User: The target is a bacterial 8-oxo-dGTP diphosphatase: MNKIINVVAAVIIKNGKFLCTQRANTKYLAYKWEFPGGKVEPGEQLENALIREIKEELGCNISIKKYLLTTEHNYDFGTVKINAFLGQLIDNDPICLEHNMICWLDSSKLNDLDWAEADLPIVSYLQKTEKDLNERLILEA

The starting minibinder is: MSESAASFLRALRRGSIDLESILKNPRSPEARRRLRSLAAVMSAAGIDLDNPAYDEFKRLVRERLSGEDAEDFLRALEEELERLRQ

Computed backbone of the complex, before any changes:
């Protein structure tokens, strides 16, 4: 059965760079790069799911600043829908608790990573809109 | 050490950075893409040619790959790291 997997993802920007995370040795998409996030639980609001996942995976708290876009990709294991949001660190920097590794990249280097297919449209979106996103974070600091 | 550098070196030590697939078919587009991705991560983490963390990286590579394969891999990686300096 083809299943729809609802996912939330955070685009976290600090000092003009984007937080990128690499999946560990998972059943699906092992070692692909992604924006951090995870599955939405039944009855859970999207923004709450995202805050929960970021705390679990990266040990940090974010505030959700803006809905960015939703991507959709058909994998053999199901259709992944990613609801991506702009997030801003509230307190501490991310710690790599669950991912294979993490890094901060400027927009010009995002295409050097081996992204999961569902995440590629987010990369393209960010490269087109980065200026507006940075301005939003500065104004709301 | 940044968390980026720390997480990278931990992944390397536990063997969760695939070096061998790059060497199996080094001219393939997939191998070149993986090498570029690795260089981008290392550069972003501050693991560059002049950093002691790069010496640790080379040591771990040489433990996992045979001599000529290790040196061929490192040569290719260093070309990408140099490209990213620009």

Reply: All structures and binding outcomes here are computational predictions, and none has been measured.

User: Does the binder gain or lose affinity with glutamate in place of Ile17 and phenylalanine in place of Asp18?

Reply: It gains predicted affinity and becomes the parent. Ile17 lay against the target's Met101, while Asp18 had no consistent partner. Now the binder shifts: Glu17 hydrogen-bonds to the target's Asn25 and Tyr31, and Phe18 rests against its Gln22 and Tyr31. An aromatic ring plausibly suits that tyrosine, but this design cannot separate the two changes.

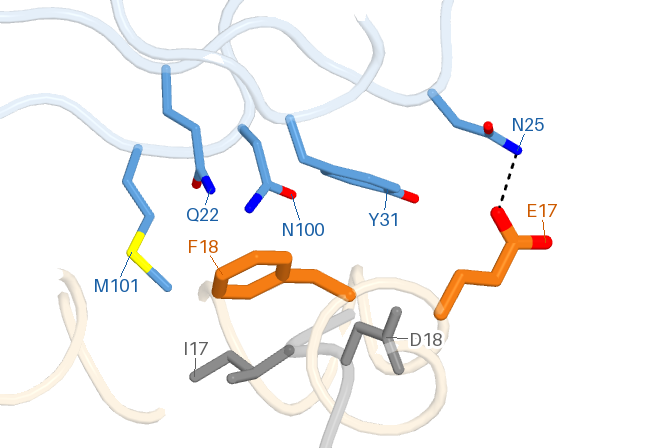
Glutamate in place of Ile17 and phenylalanine in place of Asp18, with the old binder overlaid on the new pose, old side chains gray, new ones orange, and target Gln22, Asn25, Tyr31 and Met101 blue. Here and below, any dashes link polar atoms that lie close in one sampled model; the discussion ignores those that don't recur across predictions.

User: Label valine in place of Phe18 as a gain, a loss or neutral for binding.

Reply: A predicted loss. Valine still meets the target's Tyr31 but not Gln22, and binder Glu17 loses its bond to target Asn25. The smaller side chain probably covers too little of this patch.

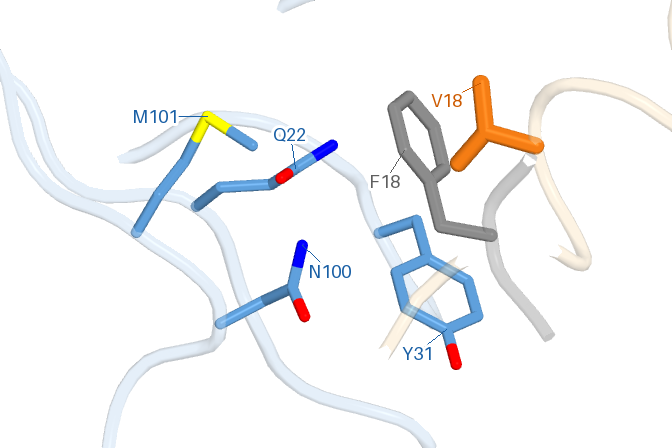
Valine in place of Phe18, near target Gln22 and Tyr31.

User: With leucine in place of Ala40, would the binder lose grip?

Reply: Yes, its predicted grip loosens greatly. Alanine only grazes the target's Leu105, Asp112 and Leu113. Leucine presses against these and Lys109, while binder Arg36 loses its packing on Asp112 and binder Ser37 its hydrogen bonding to that residue's backbone. The extra bulk seems to wedge the helix away.

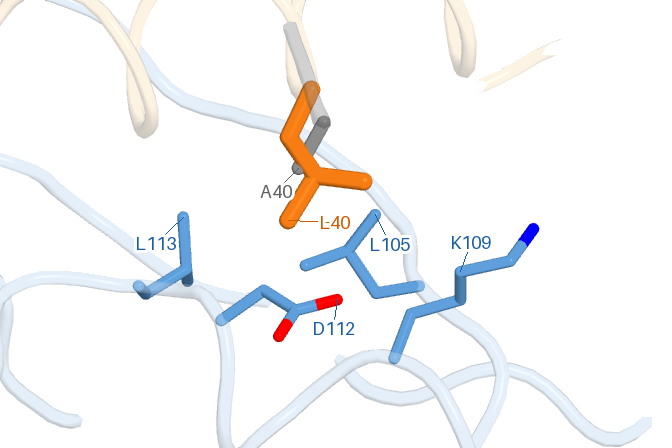
Leucine in place of Ala40, near target Leu105, Lys109, Asp112 and Leu113.

User: How does a design with aspartate in place of Phe18 compare with the parent?

Reply: It falls short in predicted affinity. The restored aspartate hydrogen-bonds to the target's Gln22 and touches Tyr31, yet that apparently cannot replace the ring. Together with valine, this suggests that a broad nonpolar surface matters here.

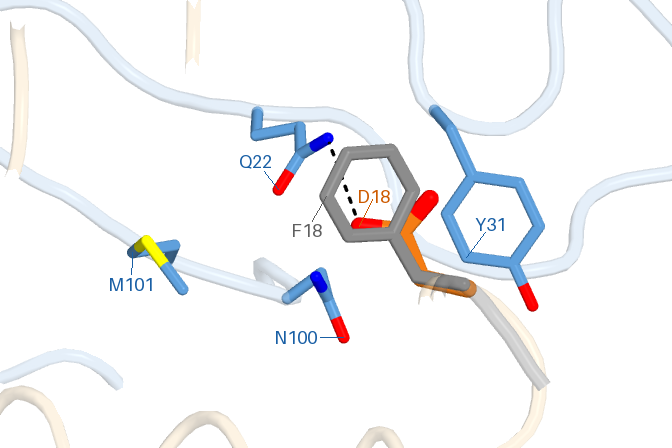
Aspartate in place of Phe18, near target Gln22 and Tyr31.

User: If the parent acquires glycine in place of Glu17, which way does binding move?

Reply: Probably nowhere; predicted binding stays flat, and the parent is kept. The side-chain bonds to target Asn25 and Tyr31 disappear, but binder Ser16 now bonds to target Tyr31 and Asn100, and binder Ser21 leans on Tyr31. These may compensate. Glu17 looks more dispensable than Phe18.

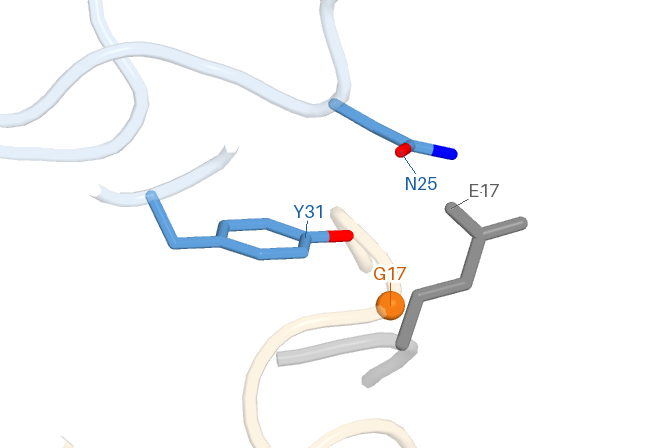
Glycine in place of Glu17, near target Asn25 and Tyr31.

User: Is affinity gained or lost with isoleucine in place of Leu12 and glycine in place of Leu84?

Reply: Neither; predicted affinity is about the same, so the parent stands. Isoleucine only brushes the target's Met101, where leucine sat snugly. Gly84 trades packing against target Lys109 for a backbone hydrogen bond to it. Binder Arg36 loses its salt bridge to target Asp112, but binder Glu80 no longer sits near that like charge, so the effects may cancel.

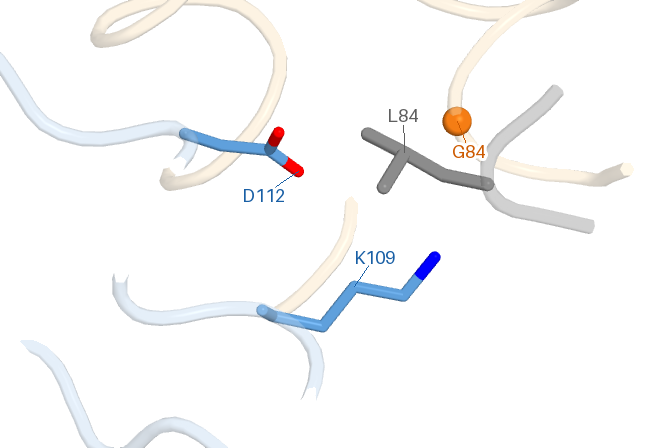
Glycine in place of Leu84, near target Lys109 and Asp112.

User: Is glutamate in place of Arg36 a gain, a loss or neutral?

Reply: A loss in predicted binding. Arginine lies along the target's Asp112 and forms a salt bridge with it, whereas glutamate hardly reaches it. Since the previous design tolerates losing that bridge, the cost may come from lost packing or from setting one acid near another.

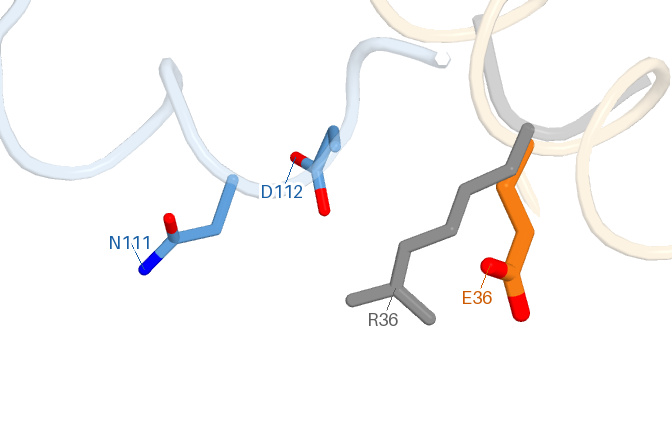
Glutamate in place of Arg36, near target Asn111 and Asp112.

User: Would glycine in place of Arg33 loosen the binder's grip?

Reply: Yes, the modelled grip loosens. Though close to the target's positive Lys32, arginine packs and pairs its charge with Asp114. Glycine keeps almost none of this, and binder Arg36 and Ser37 lose contacts with target Asp112. The missing salt bridge and a more flexible helix could both contribute.

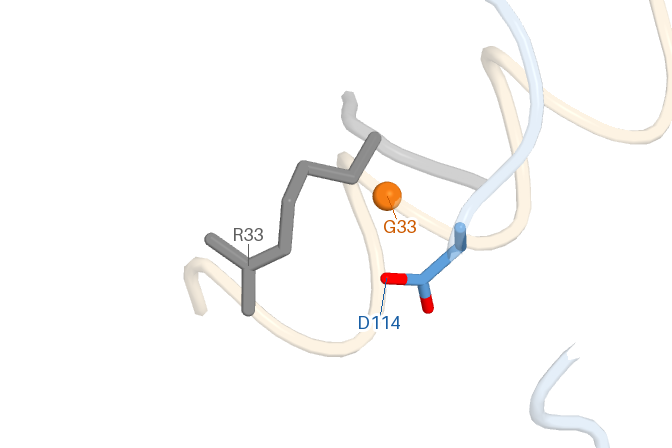
Glycine in place of Arg33, near target Asp114.

User: How does valine in place of Ala11, with phenylalanine in place of Leu84, compare with the parent?

Reply: Its predicted affinity falls short. Valine keeps alanine's contact with target Met101 and adds Asn100, while phenylalanine keeps target Lys109 and adds Asp112. Binder Ser37, however, stops bonding to the Asp112 backbone. More packing need not mean a better fit, and either change could be responsible.

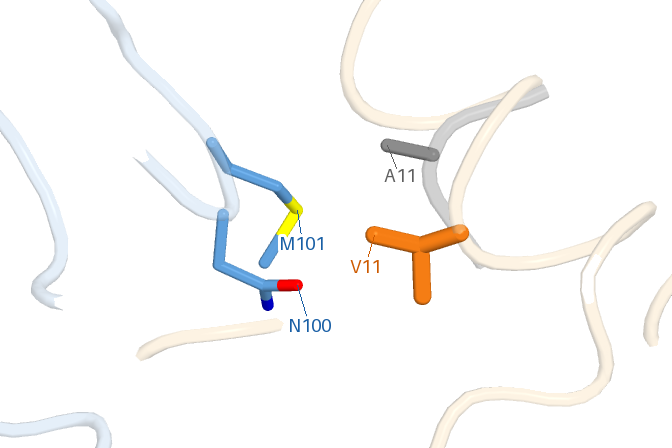
Valine in place of Ala11, near target Asn100 and Met101.

User: Suppose the parent takes lysine in place of Arg83. Where does binding go?

Reply: Probably nowhere; the prediction is level, and the parent remains. Arginine's salt bridge to target Asp112 is gone, and lysine finds no lasting partner. Binder Arg36 and Ser37 also lose contacts with Asp112, while binder Ala40 settles against it. Neither this bridge nor those Ser37 bonds appears essential.

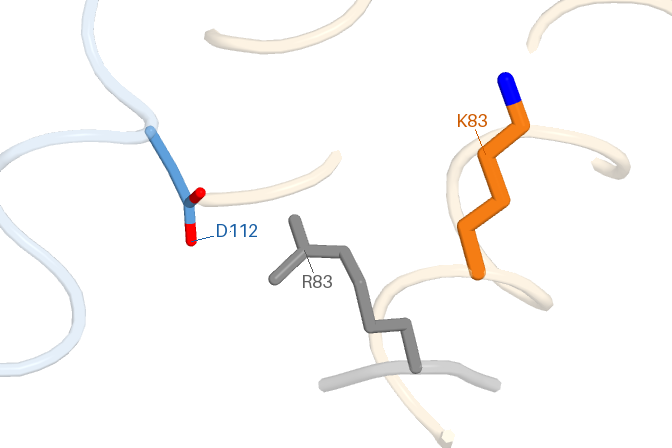
Lysine in place of Arg83, near target Asp112.

User: Tell me whether phenylalanine in place of Leu84, alone, gains or loses affinity.

Reply: It loses predicted affinity. Leucine rests on the target's Lys109, but the ring lies on Asp112, which loses its salt bridges to binder Arg36 and Arg83. The ring probably disturbs this charged cluster, and it may also account for the loss when paired with Val11.

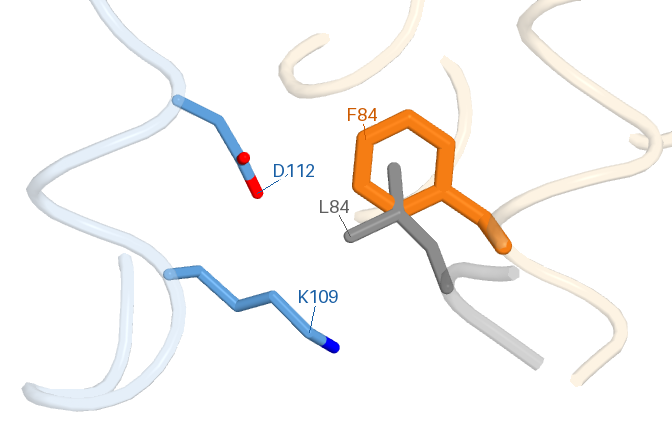
Phenylalanine in place of Leu84, near target Lys109 and Asp112.

User: Label glutamine in place of Ala11 as a gain, a loss or neutral.

Reply: A predicted gain, and this design becomes the parent. Glutamine preserves the packing against target Met101 and adds a hydrogen bond to the backbone of Ile102. Binder Arg14 also picks up a bond to the backbone of target His99. The longer side chain likely helps by carrying an amide to backbone that alanine cannot reach.

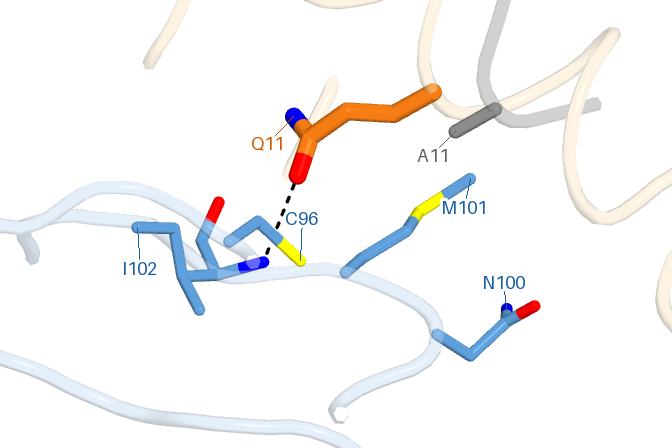
Glutamine in place of Ala11, near target Cys96, Asn100, Met101 and Ile102.

User: With methionine in place of Arg14 and leucine in place of Arg33, would the binder lose grip?

Reply: Yes, its predicted grip loosens sharply. Arg14 bonds to the backbone of target His99 and Asn100, which methionine's side chain cannot do. Leucine still touches target Asp114 but has no charge for a salt bridge. Removing polar anchors at separate sites likely explains the drop, though each one's share is unknown.

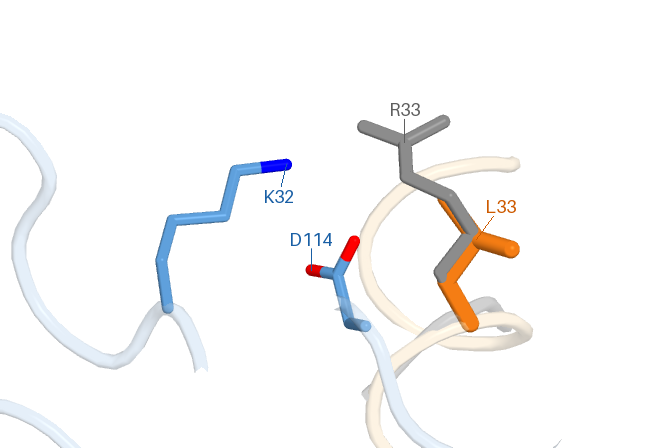
Leucine in place of Arg33, near target Lys32 and Asp114.

User: How does tyrosine in place of Phe8, with methionine in place of Ala44, compare with the parent?

Reply: It falls short in computed affinity. Phe8 only skims the target's Met101, and Ala44 its Trp104 and Leu105. Tyrosine meets target Cys103 and bonds to the Trp104 backbone, while methionine lies against target Leu105 and Lys109. Binder Leu84 loses its contact with Lys109, but the contacts do not clearly explain the result.

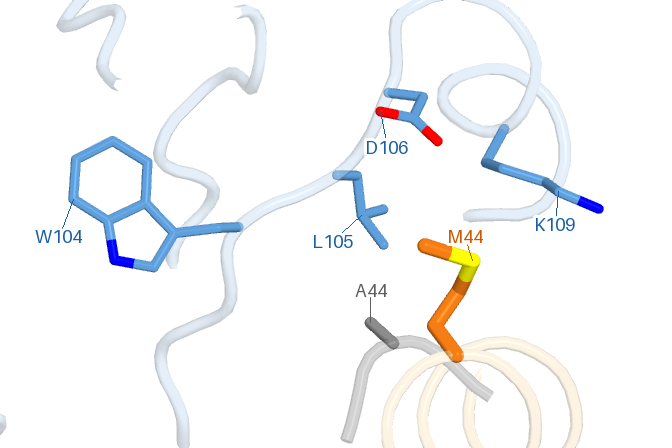
Methionine in place of Ala44, near target Trp104, Leu105 and Lys109.

User: If the parent acquires isoleucine in place of Arg33 and glutamate in place of Arg83, which way does binding move?

Reply: Downward, by the prediction. Isoleucine touches target Asp114 without arginine's salt bridge, and Glu83 gives up the bridge to target Asp112. This fits the other losses on replacing Arg33, although reversing the charge at position 83 could also matter.

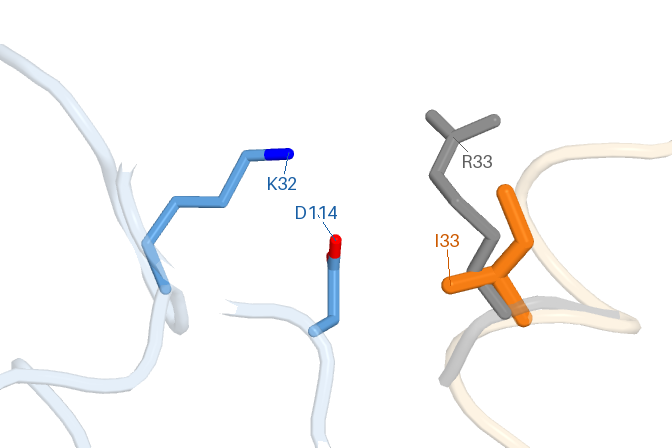
Isoleucine in place of Arg33, near target Lys32 and Asp114.

User: Does the binder gain or lose affinity with valine in place of Gln11 and aspartate in place of Glu17?

Reply: It loses predicted affinity. Valine stays on target Met101 but cannot bond to Ile102, and the shorter aspartate drops the bond to target Asn25. Binder Arg14 also lets go of the target's His99 and Asn100, and binder Leu12 leaves Met101. Since glycine is tolerated at position 17, valine is the likelier cause, but it is not isolated here.

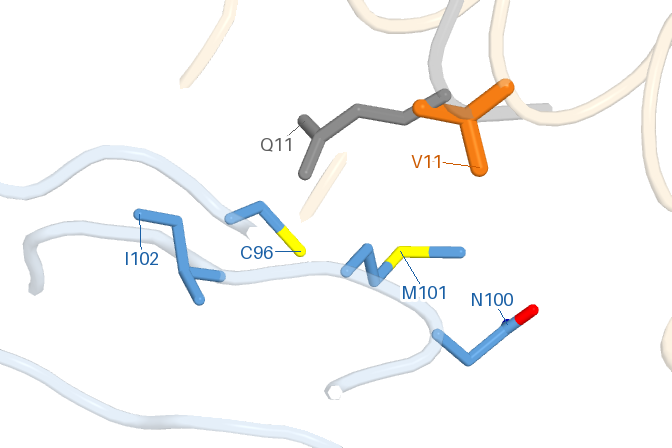
Valine in place of Gln11, near target Cys96, Asn100, Met101 and Ile102.

User: Which design is best overall, and what does this target want from a binder?

Reply: The best carries Gln11, Glu17 and Phe18, and is predicted to bind better than the start, with a confidently modelled interface: MSESAASFLRQLRRGSEFLESILKNPRSPEARRRLRSLAAVMSAAGIDLDNPAYDEFKRLVRERLSGEDAEDFLRALEEELERLRQ

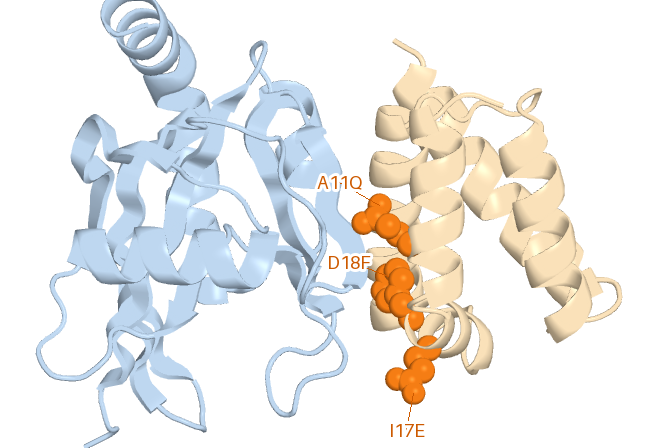
The final complex, with the target pale blue, the binder pale orange and the side chains that differ from the start as orange spheres.

The predictions favor an aromatic ring at binder position 18, against the target's Gln22 and Tyr31. They favor long hydrogen-bonding side chains, Gln11 and probably Arg14, for the target's backbone around Met101. They also favor arginines at positions 33 and 36, facing the target's acidic Asp114 and Asp112, and a small residue at position 40, where space seems tight.

Binder Glu17 can give way to glycine and Arg83 to lysine with little predicted effect. The changes to avoid are valine or aspartate at 18, loss of the charge at 33, an acid at 36, bulk at 40 and phenylalanine at 84, even where the new side chain adds contacts of its own.